# Tuning a minibinder against a cyanobacterial lipoprotein

The target is a lipoprotein from Cyanophyceae.

Target sequence: MWCKYSFITSVSLSLALLVTGCENKTSQCQRLIQVVNEGNALIDQNKGKQAITSLQLSKDLEAIDTALEELKLADPKLKEYQSRFQKVFDNLSQAIAKAAKALAAAKTAEASPTGREKIKKARTEIDTALTAAAKTAGKESDTLMNDLNKHCSQSE

Starting binder: MDDDDDDDDIEKRLKKAMKEFKKMAKNSKSGDGSLLKQLAEIAIDILSELFEIIKDMNDDDDDDD

None of these binders has been made or tested, so all structures and binding effects are predictions.

## Helix 2 and its flanking contacts

On binder helix 2, Asp45 hydrogen-bonds to the target's Gly48 backbone and Leu47 rests against target Ile126. What do the replacements p.Asp45Phe and p.Leu47Ile do?

Prediction: Affinity decreases sharply. Phe45 lies against target Gly48, Lys49, Ile52 and Thr53, while Ile47 only grazes Ile126. Binder Ile46 and Glu49 lose contacts with target Ala51, suggesting that the bulky ring disturbs the local fit.

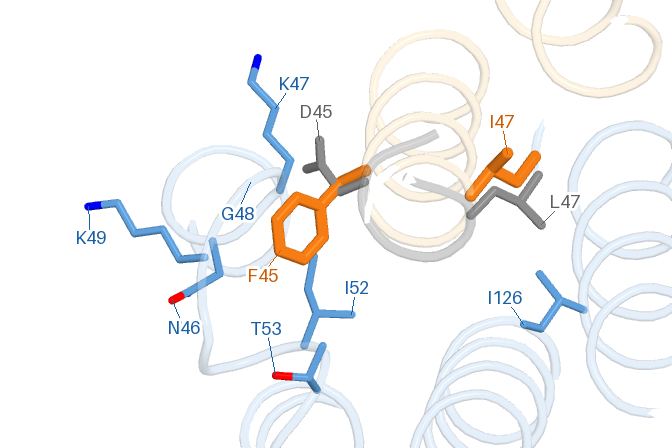
Replacements p.Asp45Phe and p.Leu47Ile near target Gly48, Ile52 and Ile126, with old side chains gray, new ones orange and target residues blue. Each close-up shows one of several predicted models, with close polar atoms joined by dashes; some don't hold up in repeat predictions, and the text doesn't count them.

Binder Leu36 touches target Ala134 and Gly138, Glu49 pairs with target Lys107, and Leu50 sits among target Leu103, Ile119, Ala122 and Arg123. What follows from p.Leu36Met, p.Glu49Asp and p.Leu50Tyr?

Prediction: This variant is expected to reduce affinity greatly, and no reliable bound arrangement emerges. Tyrosine may be too large for its site, though the replacements cannot be separated.

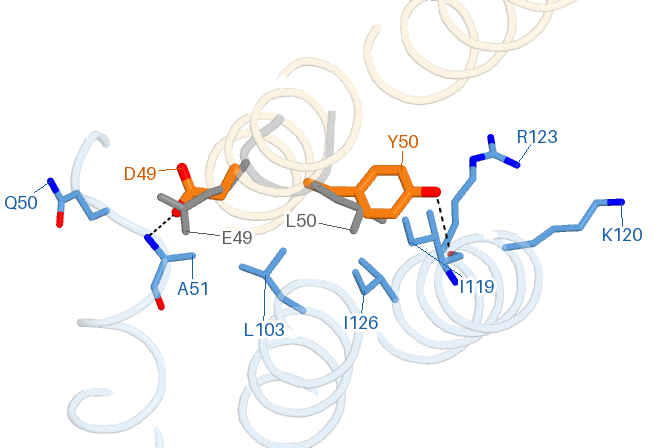
Replacements p.Leu50Tyr and p.Glu49Asp near target Ala51, Leu103 and Ile119.

Binder Ala17, on helix 1, skims target Asp127, while Ile46 contacts target Ala51, Leu103 and Ile126. How does p.Ala17Ser with p.Ile46Leu fare?

Prediction: The pair is predicted to stabilize the complex, and this variant becomes the current lead. Ser17 hydrogen-bonds to target Arg123 and Asp127, and Leu46 extends its contacts to target Ala99. A well-placed hydroxyl and fuller hydrophobic packing could each contribute.

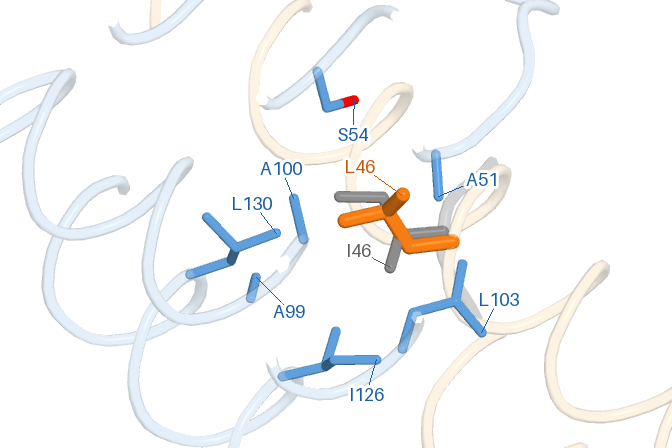
Replacement p.Ile46Leu among target Ala51, Ala99, Leu103 and Ile126.

Binder Asp7 brushes target Arg116, Arg13 lies against target Arg123, and Glu49 bonds to target Lys107 and the Ala51 backbone. What about p.Asp7Ser, p.Arg13Met and p.Glu49Lys?

Prediction: Affinity stays about level. Met13 meets target Lys120 and Arg123. Lys49 touches target Thr53 and Leu103 but forms neither of glutamate's bonds, and binder Asp45 loses its hydrogen bond. These polar links seem dispensable, unless Met13 compensates.

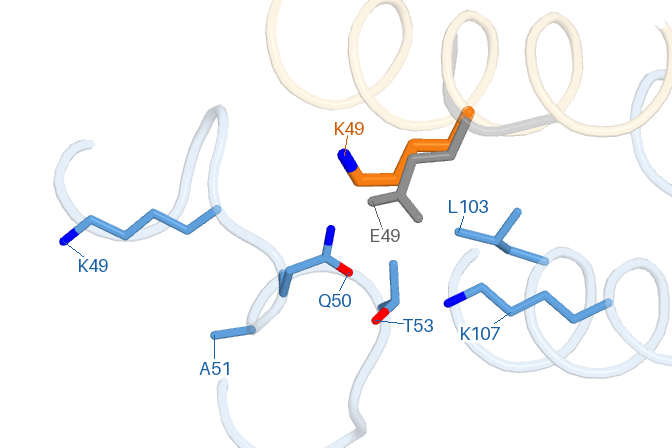
Replacement p.Glu49Lys near target Thr53, Leu103 and Lys107.

Binder Phe21 covers target Asp127, Leu130 and Thr131, while Leu46 and Leu50 share target Leu103. What happens with p.Phe21Glu, p.Leu46Arg and p.Leu50Ile?

Prediction: They are predicted to destabilize the complex severely, leaving no trustworthy binding geometry. Placing charges against hydrophobic surfaces is a likely cause, since it strips them of water.

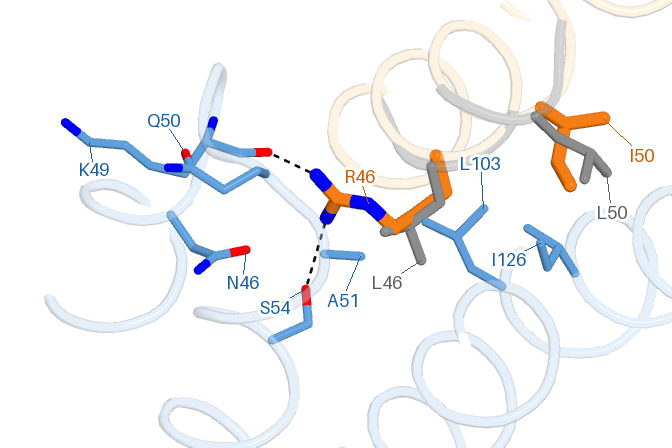
Replacements p.Leu46Arg and p.Leu50Ile near target Ala51, Leu103 and Ile126.

## Along the length of the interface

Binder Asp7 brushes target Arg116, and Met57 spans the target's Ala109–Ala111 loop, Gly115 and Ile119. Do p.Asp7Ser and p.Met57Ile matter?

Prediction: Little change in affinity is expected. Ser7 makes no lasting contact and Ile57 keeps only the loop contacts, which apparently suffice.

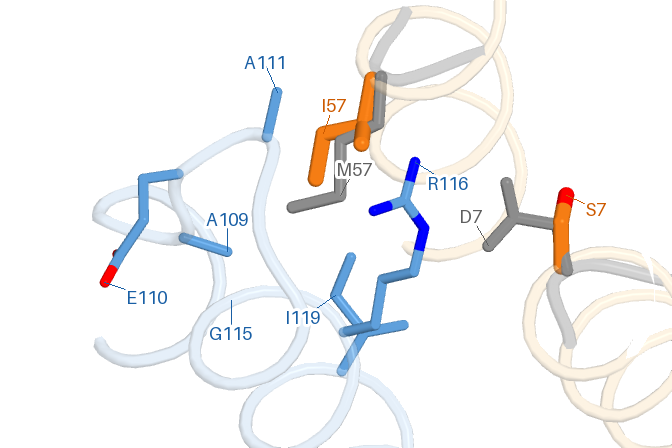
Replacements p.Met57Ile and p.Asp7Ser, with target Ala109, Glu110, Ala111 and Arg116.

Binder Asp5 has no stable partner, Ala43 touches target Leu130, and Glu49 reaches target Lys107. What is the effect of p.Asp5Glu, p.Ala43Ser and p.Glu49Asp?

Prediction: Affinity falls steeply. Glu5 stays free, Ser43 still touches Leu130, and Asp49 loses the salt bridge, though so did the tolerated Lys49. Binder Leu46 also loses target Ala99 and Ile126. A hydroxyl against leucine, or aspartate's weak helix preference, may upset the packing.

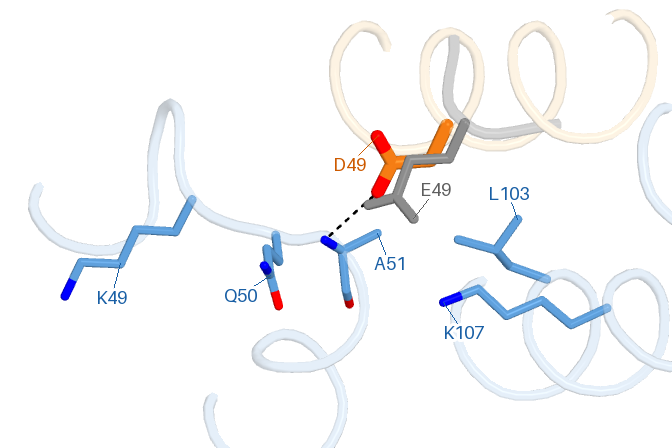
Replacement p.Glu49Asp near target Ala51, Leu103 and Lys107.

Binder Leu14 contacts target Arg123, Leu36 meets target Ala134, and Leu39 touches target Leu92, Ile96, Ala133 and Ala134. What results from p.Leu14Ile, p.Leu36Val and p.Leu39Val?

Prediction: This combination is expected to enhance affinity and joins Ser17 and Leu46 in the current lead. Ile14 retains Arg123, Val36 adds target Gly138 and Lys139, and Val39 settles on target Leu130 and Ala134. Shorter side chains may seat better against this alanine- and glycine-bearing surface, but no single replacement can be credited.

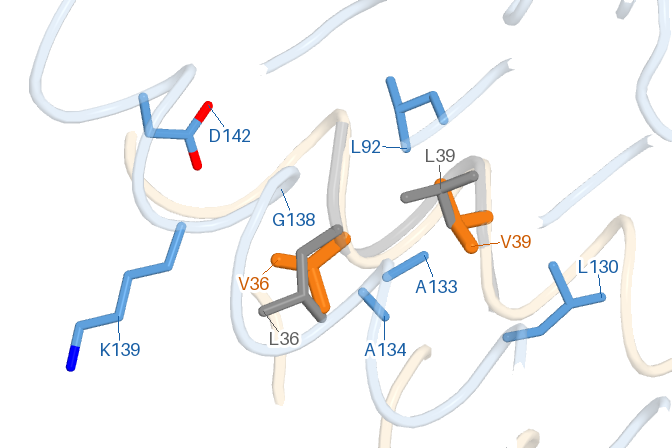
Replacements p.Leu39Val and p.Leu36Val near target Leu130, Ala134 and Gly138.

Binder Gln38 hydrogen-bonds to target Asp44, and Ile53 contacts target Lys107 and Ile119. Does shortening them with p.Gln38Ser and p.Ile53Val make a difference?

Prediction: Affinity is essentially unchanged. Val53 keeps both partners, while Ser38 touches only target Ile43. The bonds to Asp44 probably add little, perhaps because water can substitute.

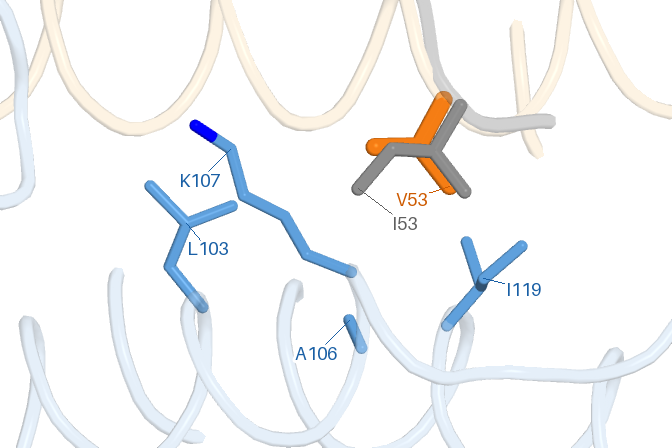
Replacement p.Ile53Val near target Lys107 and Ile119.

## The ends of helix 2

Binder Asp3 has no regular contact, Ile54 touches target Ile119, and Met57 meets the target's Ala109–Ala111 loop and Arg116. How do p.Asp3Pro, p.Ile54Ser and p.Met57Val perform?

Prediction: The complex is about as stable as with the current lead. Pro3 remains free and Ser54 scarcely reaches Ile119. Val57 picks up that residue, possibly compensating.

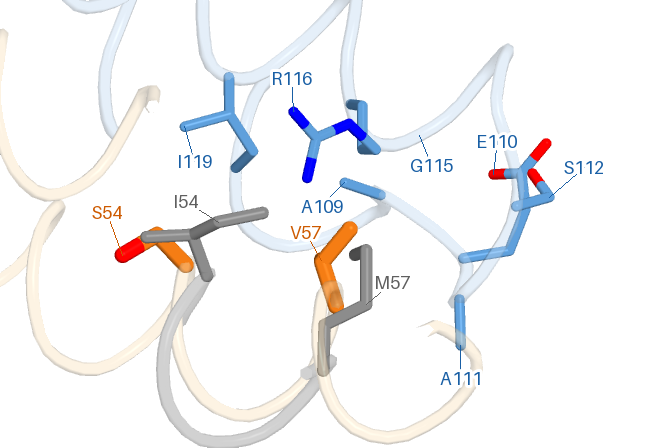
Replacements p.Met57Val and p.Ile54Ser near target Ala109, Arg116 and Ile119.

Binder Asp60 also lacks a consistent partner. What if p.Asp3Pro and p.Ile54Ser come with p.Asp60Thr instead?

Prediction: Affinity again holds steady. Thr60 makes no lasting contact, and binder Met57 now covers target Ile119. Both Ser54 variants lose the salt bridge from binder Asp61 to target Arg116, suggesting that it matters little.

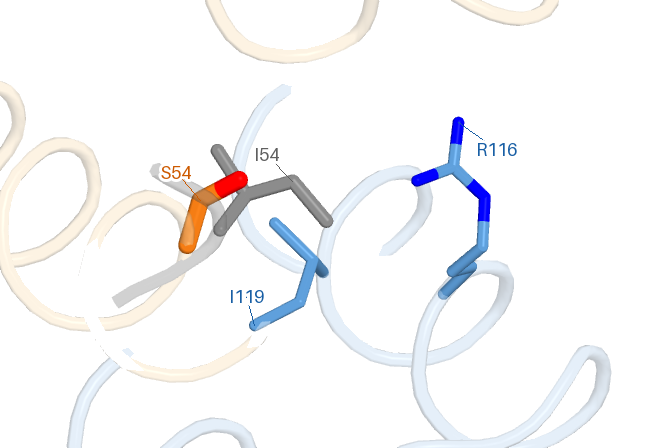
Replacement p.Ile54Ser near target Arg116 and Ile119.

Binder Ser34 skims target Asp142, Ile53 meets target Lys107 and Ile119, and Asp56 has no fixed partner. What comes of p.Ser34Pro, p.Ile53Val and p.Asp56Arg?

Prediction: No appreciable shift in affinity is expected, and contacts at these positions are preserved. Proline probably fits because it sits near the helix start, and the charge reversal is away from the target.

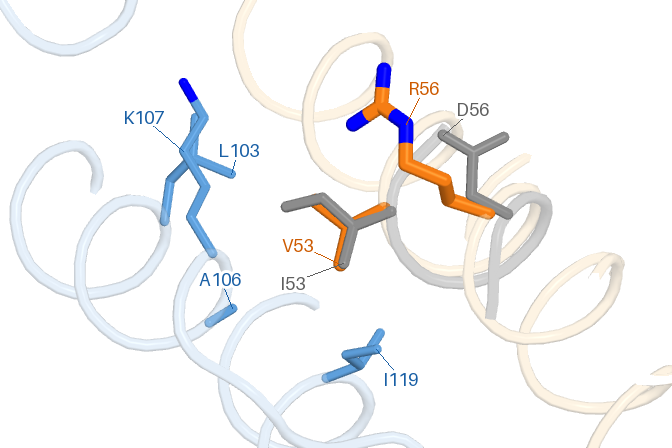
Replacements p.Ile53Val and p.Asp56Arg, with target Lys107 and Ile119.

## Both helices together

Binder Arg13 is near the like-charged target Arg123. Binder Met24 and Val39 touch target Ala134, with Val39 also on Leu130. What do p.Arg13Asn, p.Met24Val and p.Val39Pro do?

Prediction: They are predicted to destabilize the complex. Asn13 contacts Arg123, Val24 hardly reaches Ala134, and Pro39 trades Leu130 for target Ala133. Proline lacks the backbone NH needed within a helix and may distort it, although weaker packing at 24 could contribute.

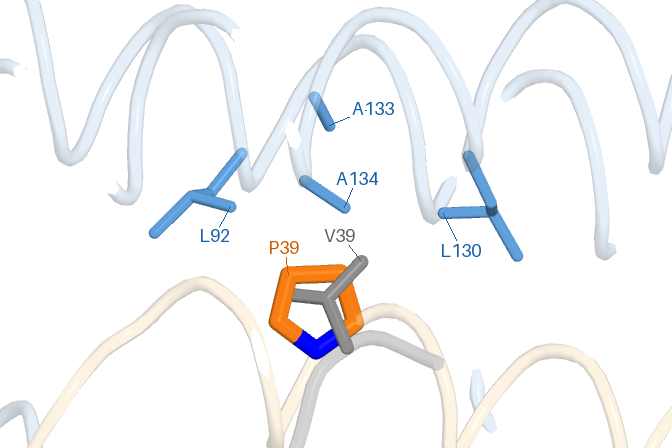
Replacement p.Val39Pro near target Leu130, Ala133 and Ala134.

Binder Ile10 touches target Ile119, Lys120 and Arg123, while Ile42 lightly borders target residues including Ile43, Ile96 and Leu130. How does p.Ile10Thr with p.Ile42Leu compare?

Prediction: Affinity is comparable. Thr10 gives up Arg123 and Leu42 firms up against Ile96, changes that may be minor or may cancel.

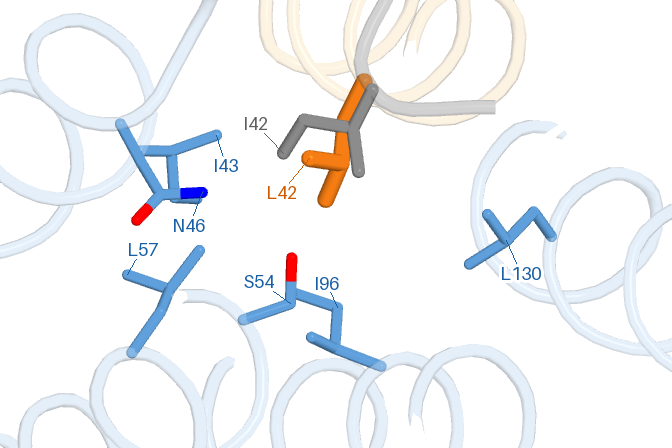
Replacement p.Ile42Leu near target Ile43, Ile96 and Leu130.

Binder Arg13 faces target Arg123, and Met57 lies along the target's Ala109–Ala111 loop and Arg116. What is the outcome of p.Arg13Ala and p.Met57Val?

Prediction: The effect on affinity is negligible. Ala13 touches Arg123, and Val57 exchanges Ala109 for target Ile119. Repulsion between the arginines seems to cost little.

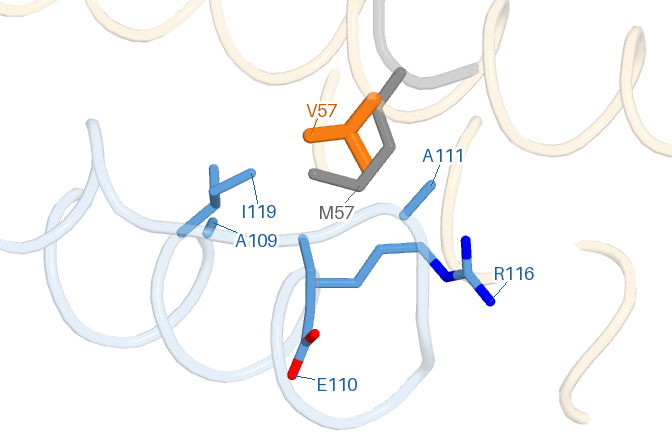
Replacement p.Met57Val near target Glu110, Ala111, Arg116 and Ile119.

Binder Phe21 and Ala43 both contact target Leu130, and Ile53 touches target Lys107 and Ile119. What happens with p.Phe21Lys, p.Ala43Tyr and p.Ile53Phe?

Prediction: A large reduction in affinity is expected. Lys21 and Tyr43 both bond to target Asp127, but binder Ser17 loses that partner. Lys21 also leaves Leu130, and Phe53 leaves Ile119. The new polar bonds probably cannot repay the lost hydrophobic contact and added bulk.

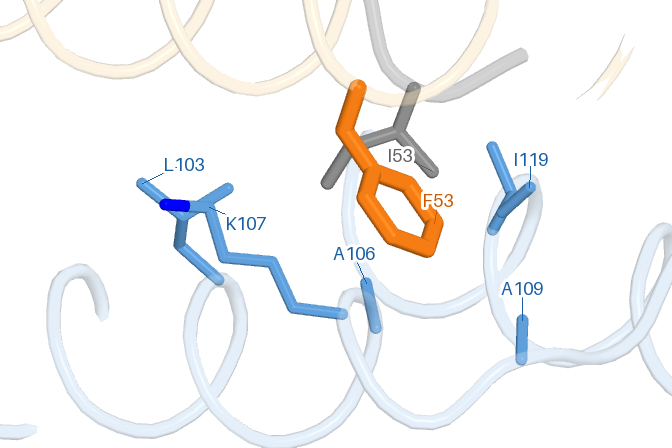
Replacement p.Ile53Phe near target Lys107 and Ile119.

## What this target wants

The best design carries p.Leu14Ile, p.Ala17Ser, p.Leu36Val, p.Leu39Val and p.Ile46Leu. Its interface is modelled with confidence, and its predicted affinity is far above that of the starting binder.

Final binder: MDDDDDDDDIEKRIKKSMKEFKKMAKNSKSGDGSLVKQVAEIAIDLLSELFEIIKDMNDDDDDDD

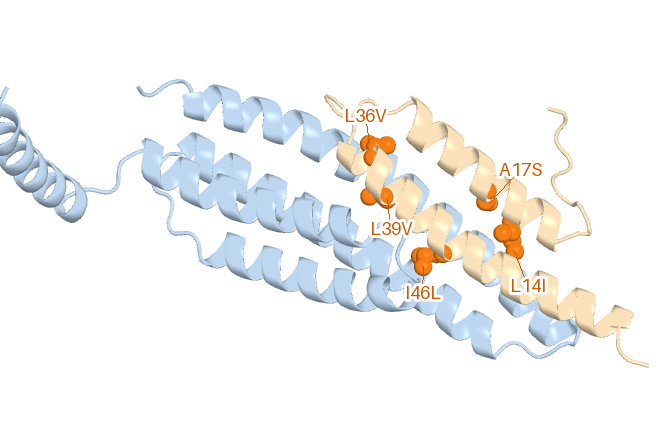
The final complex, with the target pale blue, the binder pale orange and side chains that differ from the start as orange spheres.

Because replacements came in groups, the preferences at each position are inferences. The predictions favor a hydrophobic core of binder Leu46, Leu47 and Leu50 against target Leu103, Ile119 and Ile126, with binder Phe21 and a small Ala43 over target Leu130. They also favor compact valines at binder 36 and 39 beside target Ala134, and a serine at 17 bonding to target Arg123 and Asp127.

Binder position 53 accepts isoleucine or valine, and 57 accepts methionine, isoleucine or valine. Positions 13, 38 and 54 appear forgiving, and the peripheral salt bridges look optional.

The predictions disfavor variants with charges at binder 21 or 46, aromatic rings at 43, 45, 50 or 53, serine at 43, isoleucine at 47 or 50, aspartate at 49, or proline at 39.